Biochemist: The target is an ACT domain-containing protein from Sphingobacteriales bacterium 44-61.

Target sequence: MKDLTAEVIKKSCAFVLQISDPGDTLRRLAMFFQDRHIIIDNLSMHRFRSGEAMLIIHCQVEKDRVGRTVQLLEELGGIIELEMLK

Starting nanobody, numbered sequentially along the chain: QVQLQESGGGLVQAGGSLRLSCAASGITSGVKFYAWYRQTPGKQRERIAIIITQQQEYYVDSVKGRFTISRDDAKNTMYLQMNSLIPEDTAVYYCNLIVVEGGEADRFWGRGTQVTVSS

This is the structural model for those sequences.
């Protein structure tokens, strides 16, 4: 590892999530992103009458970690559906 | 009141193309996003495509490269261009949309349109 000045390449990601128990699931998501040092550029949540919610999260993820991040997100409690756009 | 009308379904031979449309009426706030689902008998509905903006779209692997979702906000209409159709694409296709007003989301479904792909 001679040159540590190489820039880490990040990919703009948009996640569309259907979640249950929105308050608790939001807490878990916030910790998930904080633990991985993923900066959230934008977050919007739209609560359904069922008590579920739709979340849209825009963030930057290191290009070589995108696949693993998606795998771990899919396993997070309270995530009903998860899609990554493009 | 929001109403959805799907059109463009039908019978087509394998390798052919269809274009589905979903026209929404009664929309007072803009549509947040649209999705296409499909369902075969005995199975749960499957979301196959979703569009938030013209540059933010997702497809399941089985349709990627063959199907294109698009939206025309002036007409409150969504489209699904389906190319290179195969018999496995045979299903009822449903329009779904989310409208947000006053911080509350409402989900609406169309009645579905049958697509049948013959070999």

Structural biologist: All structures and outcomes here come from a prediction model and its assessment of the interface, not from lab measurements.

Biochemist: How does Q55L/E57P fare?

Structural biologist: It underperforms the starting design in silico. The binder's Gln55 and Glu57, in CDR2, only graze the target around Lys86, yet the variant has no reliable placement. Proline may strain the CDR2 backbone, though the changes aren't tested apart.

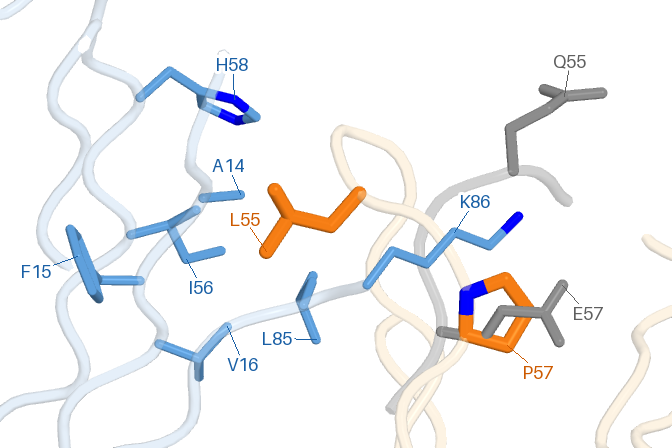
Q55L/E57P laid onto the earlier design's pose near target Leu85 and Lys86, with old side chains gray, new ones orange and target residues blue. The close-ups each come from a single predicted structure, whose polar contacts are dashed; the discussion ignores those that don't recur across predictions.

Biochemist: What about I50Q/R107M?

Structural biologist: Computed binding goes down, and the pose becomes uncertain. Glutamine puts a polar group into CDR2 beside the target's hydrophobic Val16 and Leu85. In CDR3, methionine cannot reproduce Arg107's hydrogen bond to target Gln18. Either could contribute.

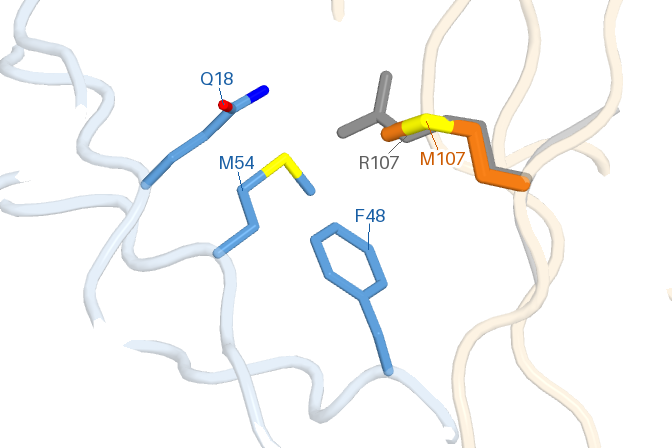
R107M with target Gln18, Phe48 and Met54.

Biochemist: And E57D/V100L?

Structural biologist: By the score it is inferior, with no dependable pose. Aspartate shortens a marginal CDR2 side chain, while leucine enlarges Val100, which rests against target His46 from CDR3. Crowding there is possible, but the contacts don't settle it.

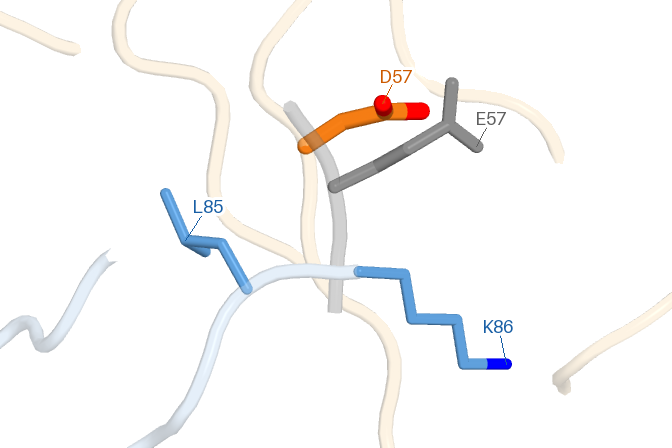
E57D beside target Leu85 and Lys86.

Biochemist: What happens with Y58F/A105W?

Structural biologist: It underperforms in silico and cannot be placed with confidence. Phenylalanine lacks the hydroxyl through which the binder's Tyr58, in CDR2, can hydrogen-bond to target Glu83. Ala105, in CDR3, lies against the target's His46 and Phe48 and pairs backbone to backbone with its Arg47. Such a close approach probably leaves little room for tryptophan.

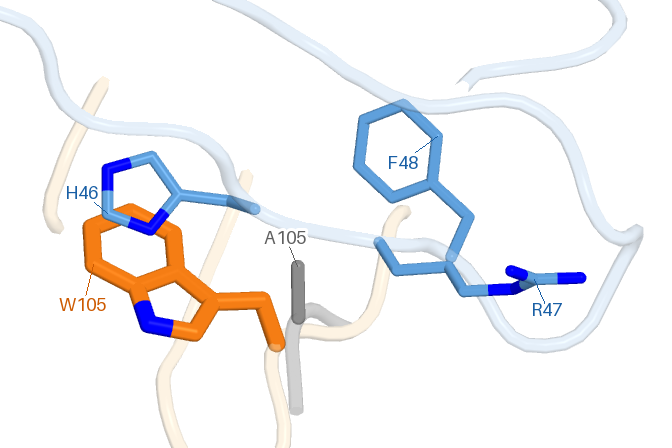
A105W with target His46, Arg47 and Phe48.

Biochemist: How about I50V/G103E?

Structural biologist: Computed binding drops, and no trustworthy pose emerges. The binder's Ile50 only brushes target Val16 and Leu85, and valine has less reach. Glutamate might seem to suit the nearby target Arg47, but replacing Gly103 could cost CDR3 some backbone freedom.

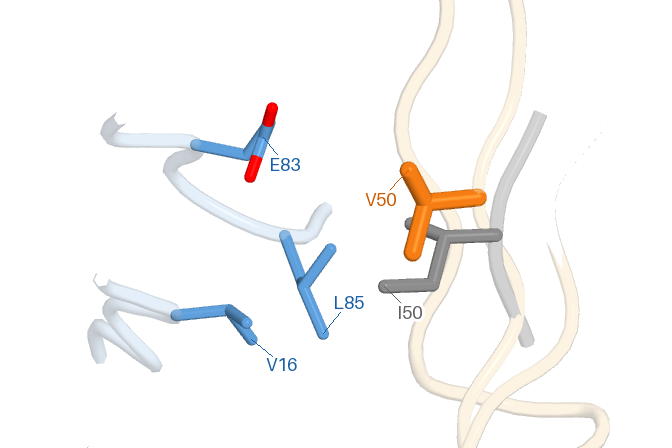
I50V near target Val16, Glu83 and Leu85.

Biochemist: What does E104Q/A105I/R107L do?

Structural biologist: This variant is inferior by the score, its pose unresolved. Within CDR3 it removes the charge behind Glu104's salt bridge to target Arg49, adds branched bulk at the snug Ala105, and gives up Arg107's hydrogen bond to target Gln18. Their effects can't be separated.

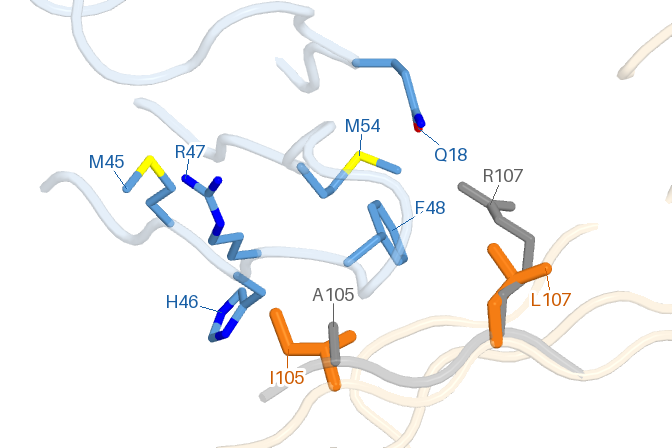
A105I/R107L laid onto the earlier design's pose, near target Gln18, His46 and Phe48.

Biochemist: And Y58R/I98V?

Structural biologist: Computed binding stays about level, so the starting design remains the incumbent. The binder's Arg58 still packs against target Glu83 and Leu85, trading the hydrogen bond to Glu83 for a salt bridge. In CDR3, Val98 touches target Met54 where Ile98 touches Phe48. These look like roughly even exchanges.

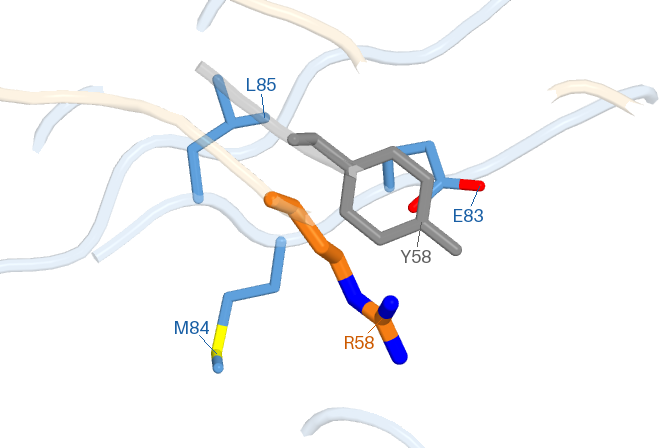
Y58R with target Glu83, Met84 and Leu85.

Biochemist: What comes of I52W/D106P/R107N?

Structural biologist: It underperforms in silico, without a credible pose. The binder's Ile52, in CDR2, already sits against target Ile56 and Leu85, so tryptophan may be too large. Proline also removes Asp106's salt bridge to target Arg49 and constrains CDR3, while asparagine has less reach than Arg107.

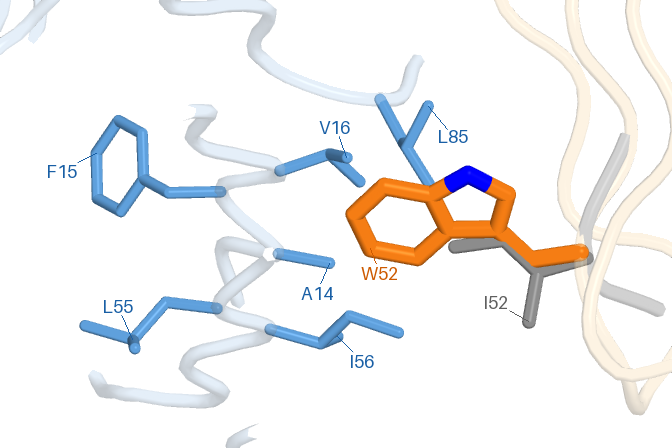
I52W laid onto the earlier design's pose, near target Val16, Ile56 and Leu85.

Biochemist: How does G103D/A105Q compare?

Structural biologist: Computed binding falls, and the placement is unreliable. Both changes enlarge small CDR3 residues beside the target strand running from His46 to Phe48. I suspect they disturb the close fit that lets binder Ala105 pair with that strand.

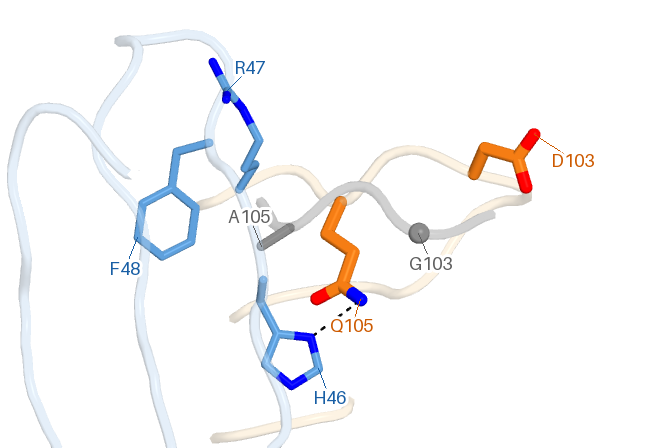
G103D/A105Q beside target His46, Arg47 and Phe48.

Biochemist: What about E57D/R107W?

Structural biologist: It is inferior by the score and has no settled pose. Tryptophan could in principle stack on target Phe48, but it replaces the binder arginine that reaches target Gln18. E57D also appears in an earlier losing variant, so tryptophan can't be singled out.

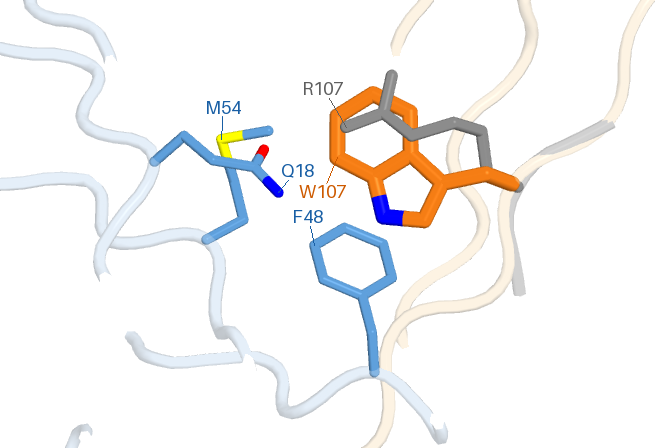
R107W laid onto the earlier design's pose, with target Gln18, Phe48 and Met54.

Biochemist: And K32I/E104F/D106E?

Structural biologist: Computed binding goes up sharply, and this becomes the incumbent. In CDR1, Lys32 hardly touches the target, whereas Ile32 packs against its His46 and Met54. In CDR3, Phe104 lies against target Arg47 and Arg49, and Glu106 makes only glancing contact. The binder's Phe33 also gains target Val16, while its Arg107 loses its packing on target Phe48.

Both acidic CDR3 residues lose their salt bridges to target Arg49, so those seem dispensable. Exposed charge pairs compete with water, whereas an aromatic ring can cover an arginine's aliphatic stem and flat charged end. That may help, but the changes share the credit.

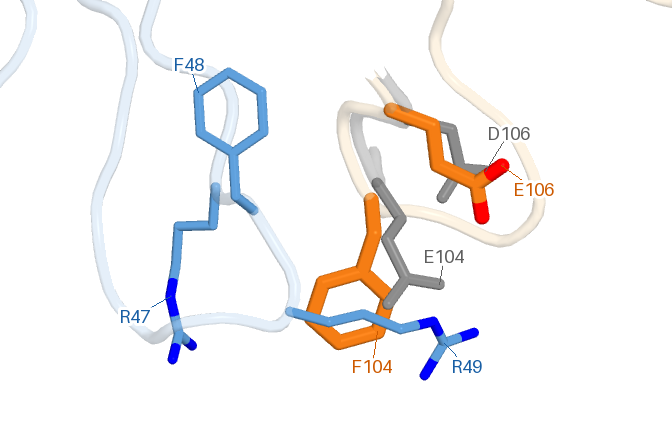
E104F/D106E with target Arg47, Phe48 and Arg49.

Biochemist: What does I98L/F104Y do on that background?

Structural biologist: It ties with the incumbent in silico and isn't kept. Leu98 holds target Phe48 but lets go of Met54, and Tyr104 packs against target Phe48 and Arg49 instead of Arg47 and Arg49. Elsewhere, gains and losses may offset each other. Either aromatic ring appears acceptable at binder position 104.

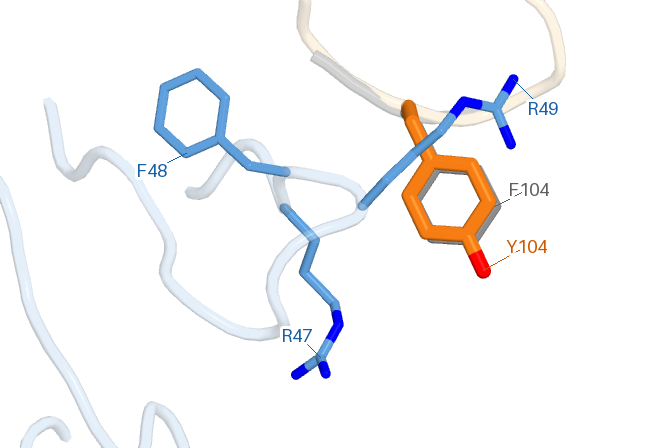
F104Y with target Arg47, Phe48 and Arg49.

Biochemist: How about G30R/F33W/Q55F?

Structural biologist: Superior by the score, it takes over as the incumbent. In CDR1, Trp33 meets target Val16 and Met54 as Phe33 does, and its larger ring plausibly covers that hydrophobic patch better. The binder's Arg30 only skims target His46, and its Phe55 has no persistent contact.

Binder Tyr58 now packs against target Ala14 and hydrogen-bonds to target His58, and binder Ile50 gains Leu85, while the framework's Arg47 loses its salt bridge to target Glu81. Those shifts also occur in the preceding tie, so they hardly explain the gain. Trp33 is a likely contributor, but it isn't isolated.

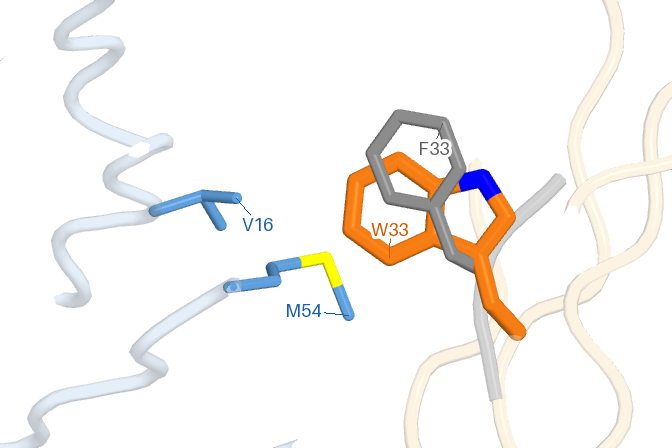
F33W with target Val16 and Met54.

Biochemist: What happens with I52F/G103V?

Structural biologist: Computed binding goes down. The binder's Phe52 keeps target Ile56 and Leu85 and adds His58, while Val103, like the glycine, scarcely touches target Arg47. The contacts don't explain the loss, though a bulky ring or a stiffer CDR3 might introduce strain.

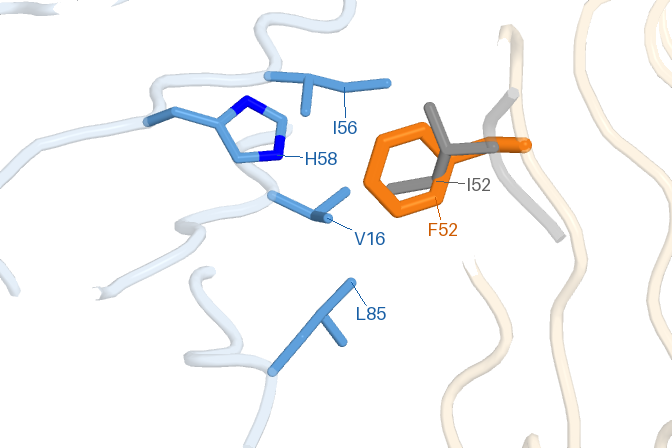
I52F among target Val16, Ile56, His58 and Leu85.

Biochemist: And I32K/F104L?

Structural biologist: It underperforms in silico by a wide margin. The restored Lys32 packs against target His46, as Ile32 does. But where Phe104 spans target Arg47, Phe48 and Arg49, Leu104 only grazes Arg47. Binder Tyr58 also loses its hydrogen bond to target His58, and new packing elsewhere doesn't compensate. I infer that position 104 needs a flat ring more than mere hydrophobicity, although the lysine may add to the cost.

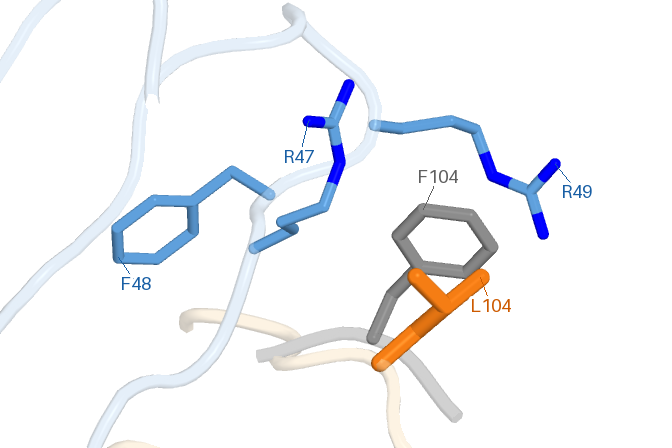
F104L beside target Arg47, Phe48 and Arg49.

Biochemist: What does I98F/R107L give?

Structural biologist: It outperforms the incumbent in silico and replaces it. Here the binder's Ile98 packs only against target Met54, while Phe98 reaches His46 and Phe48 as well, and binder Trp33 gains target Ile56. The ring probably fills space that isoleucine, valine and leucine leave open.

Binder Arg107 is already marginal in this background, and Leu107 has no lasting contact. R107L also occurs in an earlier losing variant, so its accompanying changes or the background seem to matter.

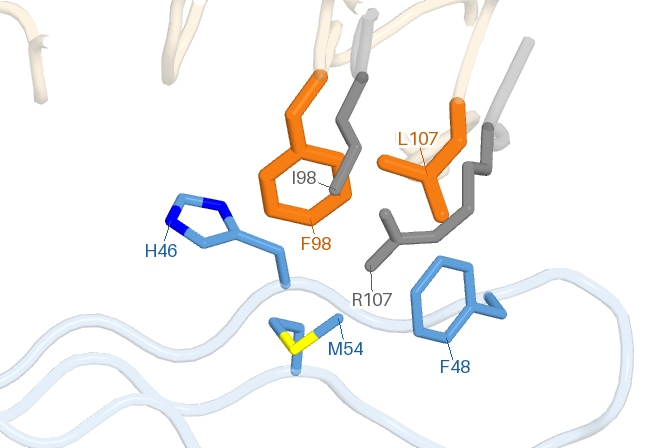
I98F/R107L with target His46, Phe48 and Met54.

Biochemist: How does Y58F/A105N fare?

Structural biologist: By the score it is far inferior. The binder's Phe58 retains the packing against target Ala14, Leu85 and Lys86, but loses the hydrogen bond to His58. Asn105 keeps the backbone pairing with target Arg47 and adds a hydrogen bond to that backbone, yet loses target Phe48. Both losses could matter: each Y58F variant also replaces Ala105, so the hydroxyl's own worth stays uncertain.

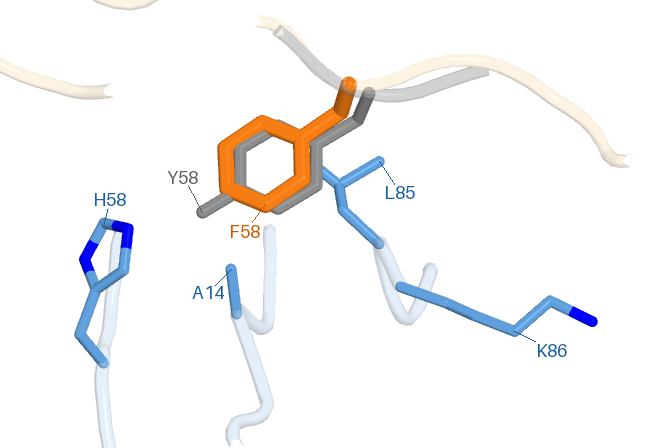
Y58F with target Ala14, His58, Leu85 and Lys86.

Biochemist: And S29G/T53I?

Structural biologist: Computed binding goes up, and both changes are kept. Neither binder position, 29 in CDR1 or 53 in CDR2, touches the target consistently before or after. An effect on loop shape is conceivable, but the contacts offer no explanation.

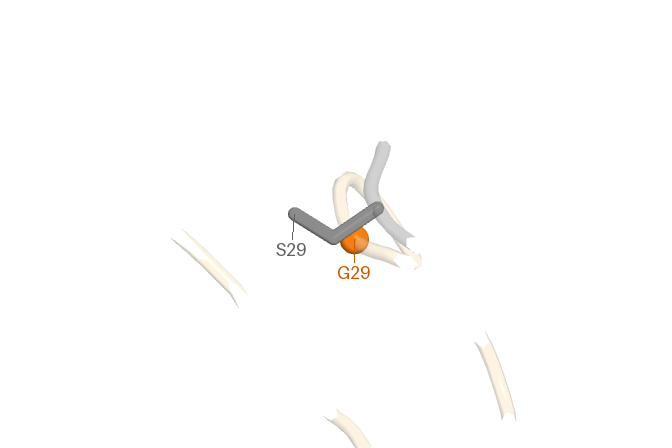
S29G, with no target residue close enough to be drawn.

Biochemist: Which design is best overall?

Structural biologist: That last variant, which carries S29G/G30R/K32I/F33W/T53I/Q55F/I98F/E104F/D106E/R107L. It far outperforms the start in silico, and its predicted interface is confident.

Final sequence: QVQLQESGGGLVQAGGSLRLSCAASGITGRVIWYAWYRQTPGKQRERIAIIIIQFQEYYVDSVKGRFTISRDDAKNTMYLQMNSLIPEDTAVYYCNLFVVEGGFAELFWGRGTQVTVSS

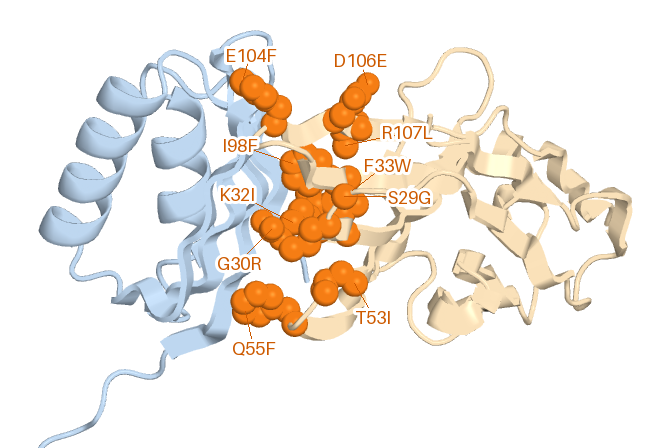
The whole final complex, with the target pale blue, the binder pale orange and side chains that differ from the start as orange spheres.

Biochemist: So what does this target want from a binder?

Structural biologist: The predictions favor aromatic and hydrophobic cover across its strands. That means the binder's Trp33 on target Val16, Met54 and Ile56, its Phe98 on target His46, Phe48 and Met54, and an aromatic ring at its position 104 along target Arg47 to Arg49. The binder's Ile32 and Val100 add packing against target His46, and its Leu107 reaches target Phe48 in the final model. The small Ala105 lets CDR3 pair with the target's backbone.

In CDR2, they favor keeping Ile50 and Ile52 against target Leu85, and Tyr58 packing on target Ala14, Leu85 and Lys86 while hydrogen-bonding to His58, though arginine is tolerated there in the starting background. The binder's Phe55 ends up against target Asn42 and His58. The framework supplies charge pairs, from binder Arg47 to target Glu83 and from binder Asp61 to target Lys86.

The predictions disfavor variants that enlarge the binder's Ala105, replace Gly103, put a ring at 52 or leucine at 104, shorten Glu57, remove Tyr58's hydroxyl, or introduce proline at 57 or 106. Each warning rests on combined changes. Overall, they favor close aromatic packing around target Phe48 and Met54 over preserving salt bridges to target Arg49.